The target was the adenylate/guanylate cyclase domain-containing protein from a Chloroflexota bacterium.

Target sequence: MGVLFADVRGYTARTETTSPEDMARLMNRFYAAAIHVLSHHDAVIDKLVGDEVMALFIQGFAGKTYIEKMAASAEDLLRDIGFGKHDPWLPVGIGLDFGRAFVGNVGTAGVKDFTALGDVVNTAARIQGHAQPGQIVMTERVYEVVGSRYPDAPFAELTLKGKREPVPTRIVDLSAAPVAP

Starting minibinder sequence: SIGMRKVVEIAKEIIKKNPGKSEEELIELFAKELKKNGYDLEEAKKSEENRIYYILIIKTFPQVFNLYLASR

Predicted starting complex, target first:
Amino acid sequence: MGVLFADVRGYTARTETTSPEDMARLMNRFYAAAIHVLSHHDAVIDKLVGDEVMALFIQGFAGKTYIEKMAASAEDLLRDIGFGKHDPWLPVGIGLDFGRAFVGNVGTAGVKDFTALGDVVNTAARIQGHAQPGQIVMTERVYEVVGSRYPDAPFAELTLKGKREPVPTRIVDLSAAPVAP
Amino acid sequence: SIGMRKVVEIAKEIIKKNPGKSEEELIELFAKELKKNGYDLEEAKKSEENRIYYILIIKTFPQVFNLYLASR
């Protein structure tokens, strides 16, 4: 399973200086972009709450290339926001991992309590916290599949809460330069 | 099997074509439209191997519906 986390940098600070109506309009624009881009790549959106989007890339929906679709959707989402093209309208960072996860009910047996659990979910959530606006932080195991698209992505070992060992990652930055043909 | 791109397209069309209906009424129409497109949600939720796909598909509908409400 592939896991994508997208999160808005500086969300709490923005809520303090932006009207509730303008904030809702901005977040609904983000949710609409996320649903459009992520569903285009056959992702399932697990969470769409506050400043956070969590998407699952499952072989049963996305097919054999679900890891490649995950990386492409992360890139497409940031480009739809404007990174690498024009002034971005939202400071979003993305974290990617893939691995084994439990998918099922947590708490009640209701559909809304159905989610994914596992080390891959926690890792994706924590590495996205190291993504600056316009960055995709991916684990080395994601990069092993998709790295030919990002030959110059710098390496970083991240110390993450609850992890015994540093997590090897690569950083793809769409904010700094236009994509060459 | 059905892809999530198609699932979301169907959800958007059902919501657009049926203004004023409740979320529950729209979910029923959504299930019927998926069946016409070769995916039977009632059969999927009975199958152990397909139950996860049923739950993930039905979980998607409120997300699309809430965006429609916000755009009004």

All structures and binding outcomes were computed predictions, with no experimental measurements behind them.

## Design 1: Val8Ala and Ile55Ser

The starting binder served as the first parent sequence. Its Val8, in helix 1, rested against target Ser39, and its Ile55, in helix 4, against target Phe114. With Val8Ala and Ile55Ser, predicted binding deteriorated sharply, and the parent sequence was retained.

The variant could not be placed reliably on the target. Both substitutions removed nonpolar bulk and may have loosened the fit of the two helices, but their effects could not be separated.

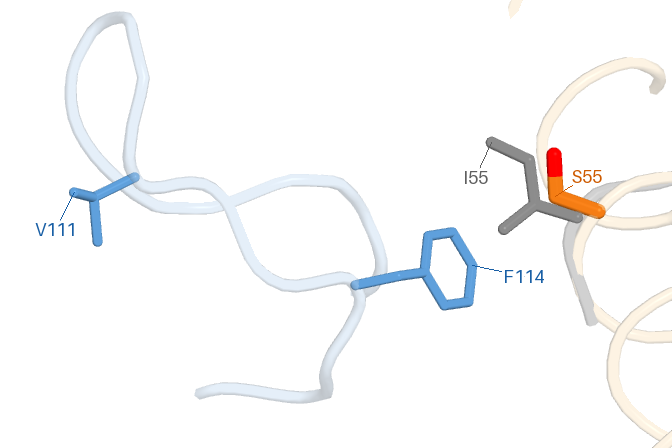
Ile55Ser is shown near target Val111 and Phe114, with the old side chain in gray, the new one in orange and target residues in blue. Throughout, dashed lines are the polar contacts of just the one model drawn; the text follows the consensus of the predictions, so the two can differ.

## Design 2: Val8Leu and Lys59Met

Val8Leu enlarged the binder residue touching target Ser39. Lys59Met replaced a helix 4 lysine that formed a salt bridge with target Asp46 and hydrogen bonds to the backbones of Asp46 and Phe114. The pair was a large predicted setback and was discarded.

No dependable binding arrangement emerged. Methionine resembles lysine in length but lacks the charged amino group needed for those bonds. That loss was a plausible cause, although crowding by Leu8 could also have contributed.

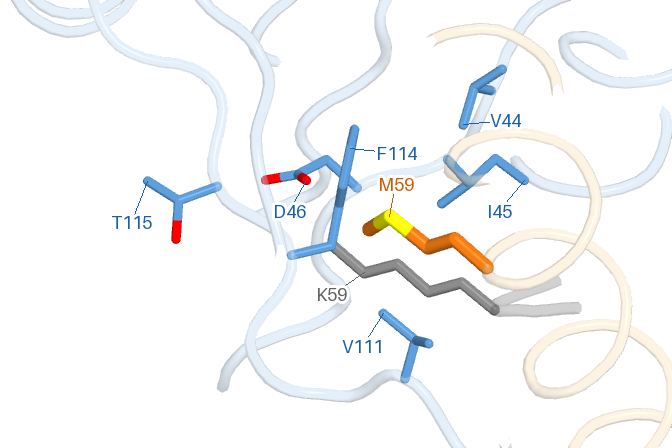
Lys59Met is shown with target residues including Asp46 and Phe114.

## Design 3: Ser1Thr and Phe65Leu

Binder Ser1, in the N-terminal loop, hydrogen-bonded to the backbone of target Gly60, whereas Phe65 in helix 4 had no lasting contact with the target. Ser1Thr with Phe65Leu was predicted to enhance binding, and this design became the parent sequence.

Thr1 only grazed target Gly60, and Leu65 remained off the interface. Elsewhere, binder Lys59 settled against target Phe114. These small shifts did not clearly explain the gain, and neither substitution could be credited alone.

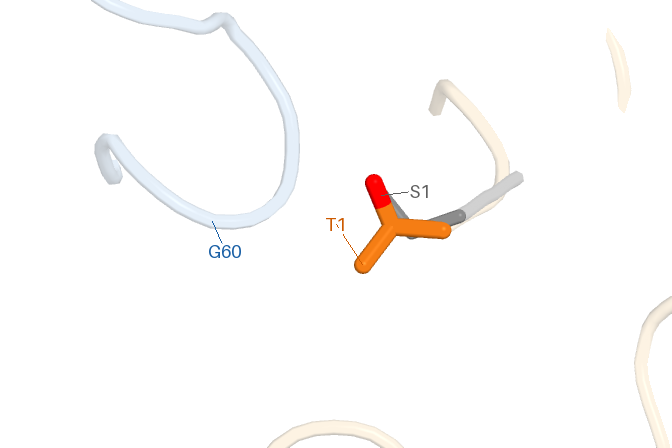
Ser1Thr is shown beside target Gly60.

## Design 4: Leu56Pro

Binder Leu56, in helix 4, lay on a hydrophobic patch formed by target Val44, Phe61 and Phe114. Modelled engagement of the target by the Leu56Pro variant waned, and the substitution was dropped.

Pro56 reached the same residues, but binder Lys59 lost its close packing with target Asp46 and Phe114. Proline cannot donate a backbone hydrogen bond, so it probably distorted the helix and shifted the lysine one turn along.

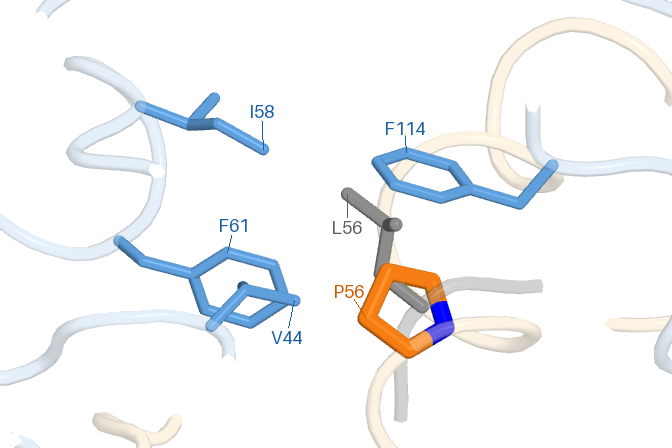
Leu56Pro is shown with target Val44, Ile58, Phe61 and Phe114.

## Design 5: Met4Pro

Binder Met4, in helix 1, nestled among target Asp42, Ala43, Val44 and Phe61, and its backbone hydrogen-bonded to Asp42. Relative to the parent sequence, predicted binding deteriorated greatly with Met4Pro, which was not kept.

Pro4 lost both the hydrogen bond and the Val44 contact. Packing also shifted along helix 4, where binder Tyr53, Leu56 and Ile57 parted from target Gly60, Phe114 and Phe61, respectively. Methionine's reach and free backbone amide probably helped seat both helices.

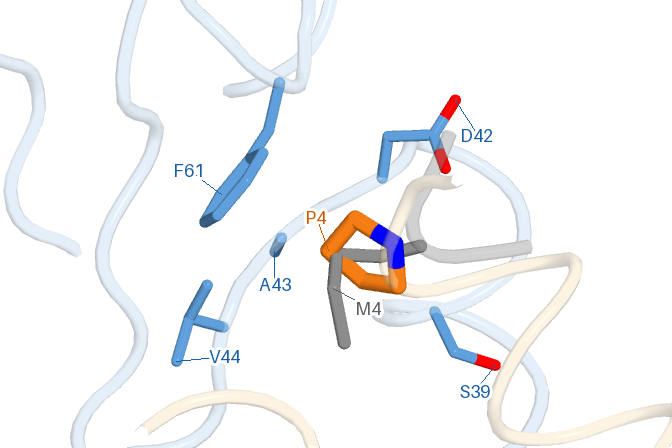
Met4Pro is shown with target Ser39, Asp42, Ala43, Val44 and Phe61.

## Design 6: Gly3Tyr and Tyr53Asp

Binder Gly3, in the N-terminal loop, brushed target Asp42 and Phe61, while Tyr53 in helix 4 leaned on target Gly60 and Phe61. Gly3Tyr with Tyr53Asp amounted to a major computed setback, leaving the parent sequence in place.

Tyr3 met target Asp42 and Ala62, while Asp53 kept only Phe61. Binder Arg5 gained a salt bridge to target Asp42 but approached the like-charged target Lys69, and binder Leu56 and Lys59 lost packing against target Phe114. Either a carboxylate beside a hydrophobic surface or new bulk in the loop might have unsettled helix 4.

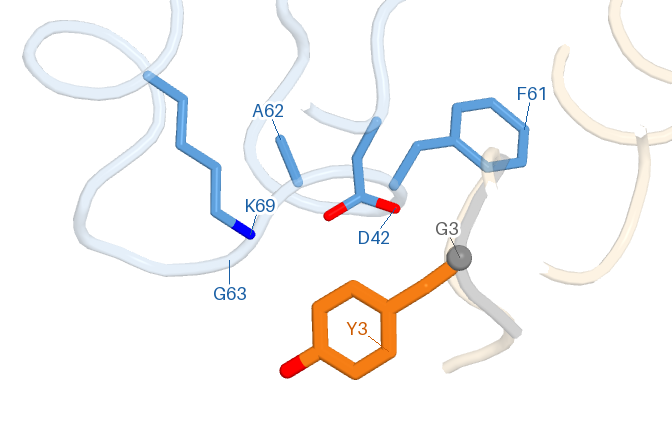
Gly3Tyr is shown with target residues including Asp42, Phe61, Ala62 and Lys69.

## Design 7: Arg51Leu and Ile58Val

Binder Arg51 and Ile58 both lay in helix 4, and neither touched the target consistently. Arg51Leu with Ile58Val was predicted to reduce binding severely, and both substitutions were discarded.

The new residues also stayed off the target, so the contacts offered no explanation. The lost charge or altered packing within the binder may have mattered.

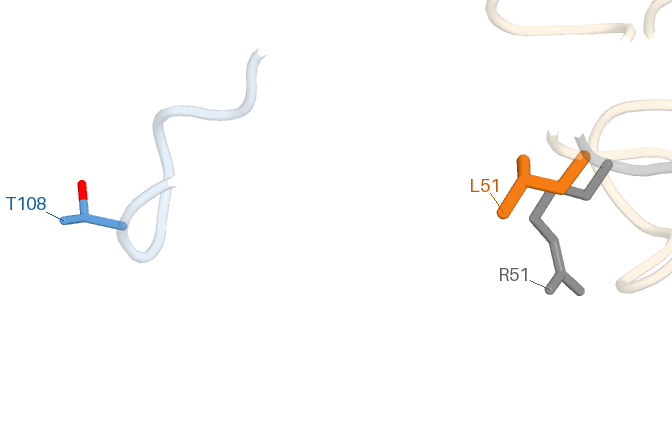
Arg51Leu is shown with target Thr108.

## Design 8: Met4Val and Arg5Thr

Met4Val altered the binder residue lying against target Asp42, Ala43, Val44 and Phe61. Arg5Thr replaced its helix 1 neighbour, which contacted target His40 and made backbone hydrogen bonds with target Ser39 and Asp42. Predicted engagement of the target fell steeply, and the parent sequence stood.

The modelled complex was too uncertain to assign contacts. Valine and threonine are short, beta-branched and less suited to helices, so they may have both reduced packing and destabilized the start of helix 1.

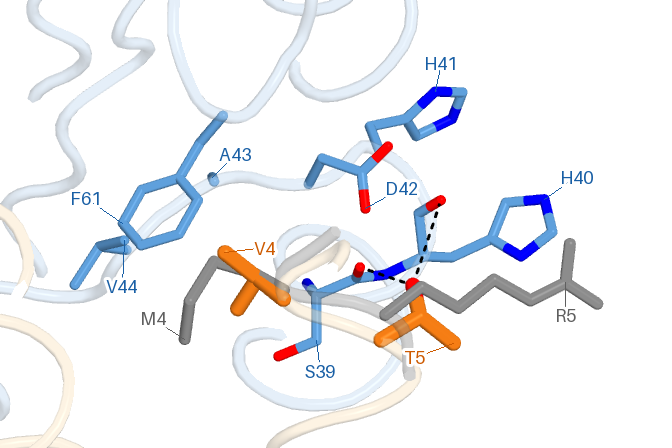
Met4Val and Arg5Thr are shown with target Ser39 through Val44 and Phe61.

## Design 9: Ile55Glu

Ile55Glu put an acidic side chain at the helix 4 position that touched target Phe114. Predicted binding improved, and the variant became the parent sequence.

Glu55 still lay against Phe114, while binder Lys59 exchanged its packing on that residue for a hydrogen bond to its backbone. Glutamate's methylene groups may have preserved the contact while its charged tip suited a partly exposed site better than isoleucine did.

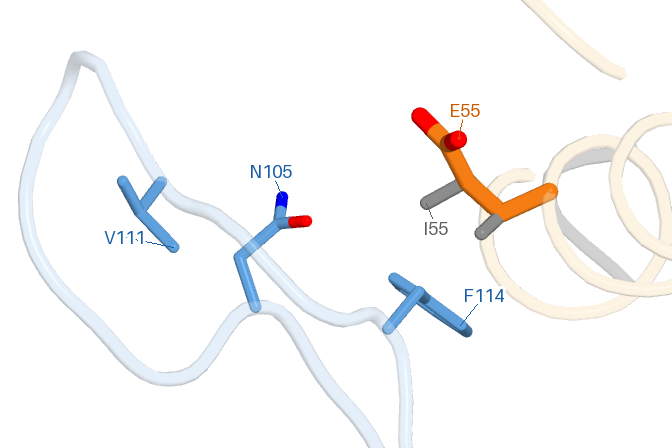
Ile55Glu is shown with target Asn105, Val111 and Phe114.

## Design 10: Tyr53Asn and Ala70Gly

Binder Tyr53 contacted target Gly60 and Phe61, and Ala70, late in helix 4, made only glancing contact with target Asn28. Tyr53Asn with Ala70Gly was a large setback in predicted binding and was not carried forward.

Asn53 kept Phe61 but lost Gly60, and the Gly70 backbone gained a hydrogen bond to Asn28. The resemblance to design 6 suggested that the aromatic ring at position 53 mattered, although glycine could also have weakened the helix.

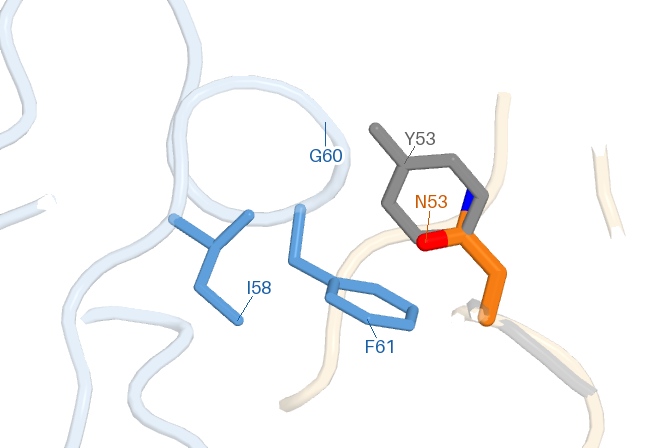
Tyr53Asn is shown with target Ile58, Gly60 and Phe61.

## Design 11: Arg5Lys

Binder Arg5 lay against target His40 and bonded through its backbone to target Ser39 and Asp42. Arg5Lys was predicted to have little effect on binding, so the parent sequence was retained.

Lys5 reproduced all of these interactions. The exchange was probably tolerated because the hydrogen bonds came from the main chain and lysine offered a similarly long, basic side chain.

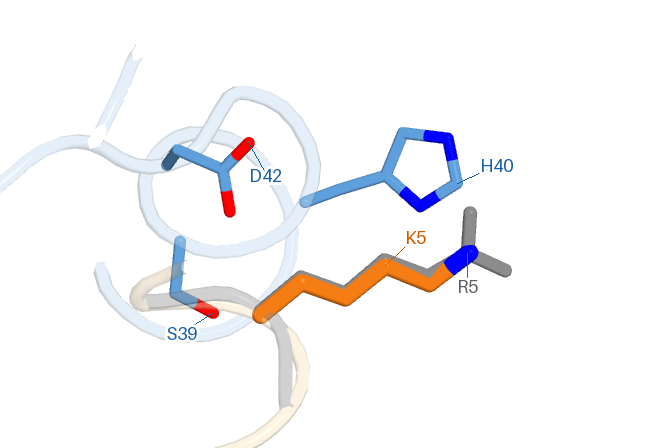
Arg5Lys is shown with target Ser39, His40 and Asp42.

## Design 12: Arg5Lys and Leu56Phe

Arg5Lys, beside target His40, was paired with Leu56Phe, which replaced the leucine touching target Val44, Phe61 and Phe114. Modelled engagement of the target persisted essentially unchanged, and the pair was not adopted at this step.

Lys5 behaved as before. Binder Phe56 kept the leucine's partners and also reached target Leu56, Ile58 and Val103, while binder Lys59 came close to target Lys47. Repulsion between those lysines may have offset the broader packing, or the extra contacts may simply have added little.

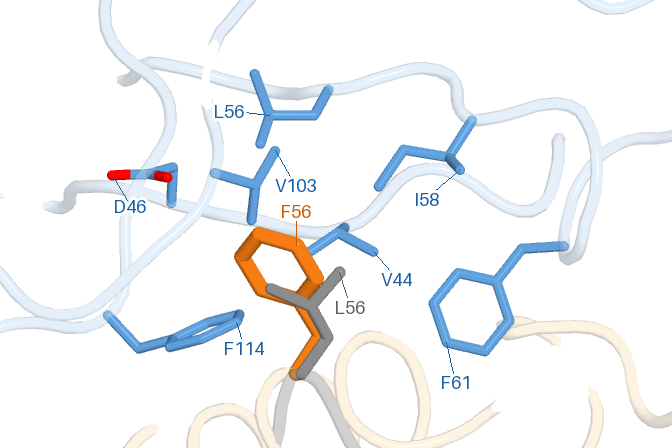
Binder Leu56Phe is shown with target residues including Val44, Leu56, Ile58, Phe61, Val103 and Phe114.

## Design 13: Arg5Lys, Ile52Met, Leu56Phe and Arg72Gln

Arg5Lys and Leu56Phe were combined with Ile52Met and Arg72Gln. Binder Ile52, in helix 4, contacted target Val103 and Phe114, whereas the C-terminal Arg72 had no stable partner on the target. Predicted binding improved, and all four substitutions entered the parent sequence.

Met52 kept the isoleucine's partners, Gln72 stayed off the interface, and Lys5 and Phe56 made the same contacts as in design 12. Because that pair had been neutral, the gain presumably required Ile52Met, Arg72Gln or both. Flexible methionine might have fitted better beside Phe56, but the contacts did not establish this.

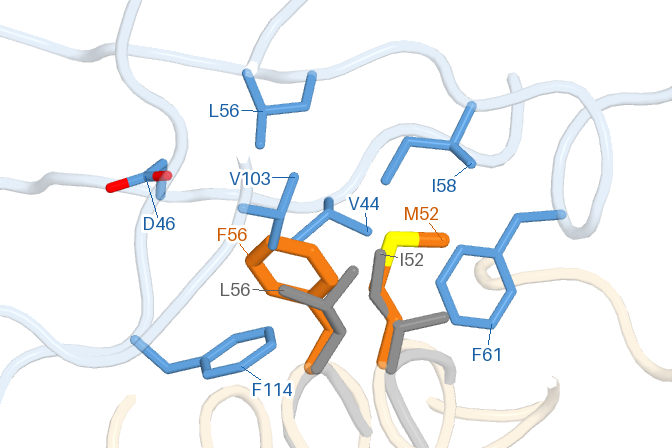
Leu56Phe and Ile52Met are shown with target residues including Val44, Phe61, Val103 and Phe114.

## Design 14: Met52Ala and Phe56Met

Binder Met52 and Phe56 shared target Val103 and Phe114, with Phe56 extending across the rest of the hydrophobic patch. Met52Ala with Phe56Met was a predicted setback, and the parent sequence was kept.

Ala52 lost Val103 and scarcely reached Phe114, while Met56 kept every partner except target Leu56. Thinner coverage of the patch was the likely cause, though the share of each substitution was unresolved.

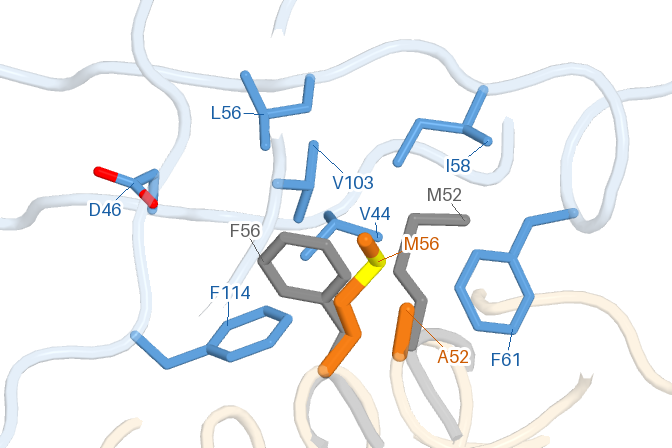
Phe56Met and Met52Ala are shown with target residues including Leu56, Phe61, Val103 and Phe114.

## Design 15: Met4Gln, Phe56Ile, Gln63Leu and Ala70Asn

Met4Gln and Phe56Ile changed binder residues that both touched target Val44 and Phe61. Gln63Leu replaced a helix 4 glutamine that contacted target Ile45 and Leu48 and hydrogen-bonded to the Ile45 backbone, and Ala70Asn lay near target Asn28. The combination was predicted to reduce binding greatly and was discarded.

Gln4 kept its backbone hydrogen bond but lost target Val44, and Ile56 no longer reached target Leu56, Ile58 or Val103. Leu63 lost the hydrogen bond and the Leu48 contact, Asn70 remained marginal, and binder Met52 parted from target Phe114. The losses probably accumulated, and none could be singled out.

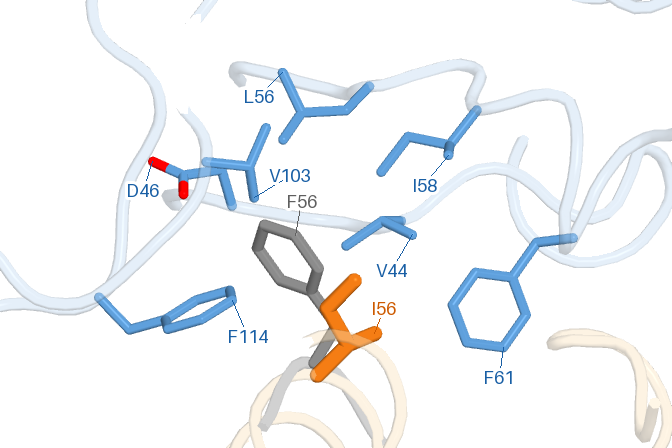
Phe56Ile is shown with target residues including Val44, Leu56, Ile58, Phe61, Val103 and Phe114.

## Design 16: Lys5Arg and Glu55Lys

Lys5Arg restored arginine beside target His40, and Glu55Lys reversed the charge of the binder residue resting on target Phe114. Predicted engagement of the target stayed about the same, and the parent sequence was retained.

Both positions kept their contacts. Since arginine and lysine had appeared interchangeable at position 5, the result suggested that position 55 favored a long side chain with a polar tip, whatever the sign of its charge.

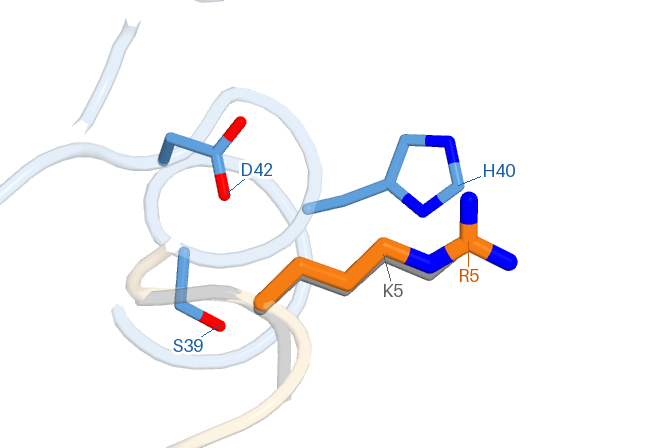
Lys5Arg is shown with target Ser39, His40 and Asp42.

## Final sequence and target preferences

Design 13 was the best overall, with a confidently modelled interface and far better predicted binding than the starting binder. It carried Ser1Thr, Arg5Lys, Ile52Met, Ile55Glu, Leu56Phe, Phe65Leu and Arg72Gln.

Final sequence: TIGMKKVVEIAKEIIKKNPGKSEEELIELFAKELKKNGYDLEEAKKSEENRMYYEFIIKTFPQVLNLYLASQ

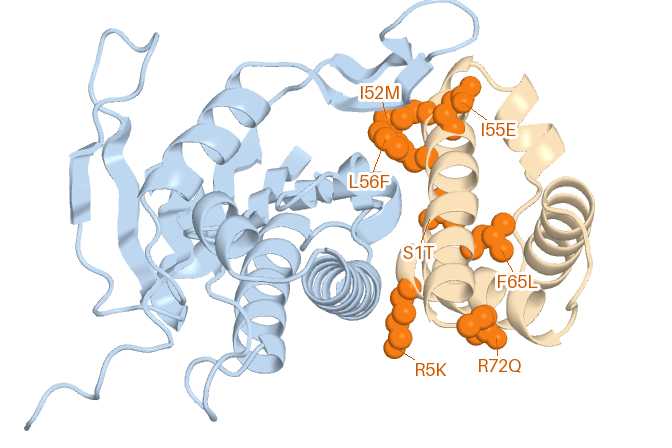
The whole final complex is shown with the target in pale blue, the binder in pale orange and the side chains that differ from the start as orange spheres.

The predictions favored a binder that covered the hydrophobic surface around target Val44, Phe61, Val103 and Phe114 with sizeable side chains. These were methionine at binder positions 4 and 52, tyrosine at 53 and phenylalanine at 56, although phenylalanine had shown no advantage over leucine when position 52 was isoleucine. Binder Ile57, on target Phe61, and binder Leu67, on target Tyr31, Ala32 and Ile35, extended the nonpolar interface but were never varied.

Around this core, the favored designs kept backbone hydrogen bonds from binder positions 4 and 5, lysine or arginine at 5, valine at 8 and a long charged residue of either sign at 55. They also kept Lys59, which formed salt bridges with target Asp46 and Asp113 in the final model, and Gln63, which bonded to the backbone of target Ile45.

The predictions argued most directly against proline at binder positions 4 and 56. Evidence from combined substitutions, and therefore less certain, also weighed against shrinking the core side chains, placing small polar residues at 53, removing the polar groups at 59 and 63, and assuming that positions without target contacts, such as 51 and 58, could be changed freely.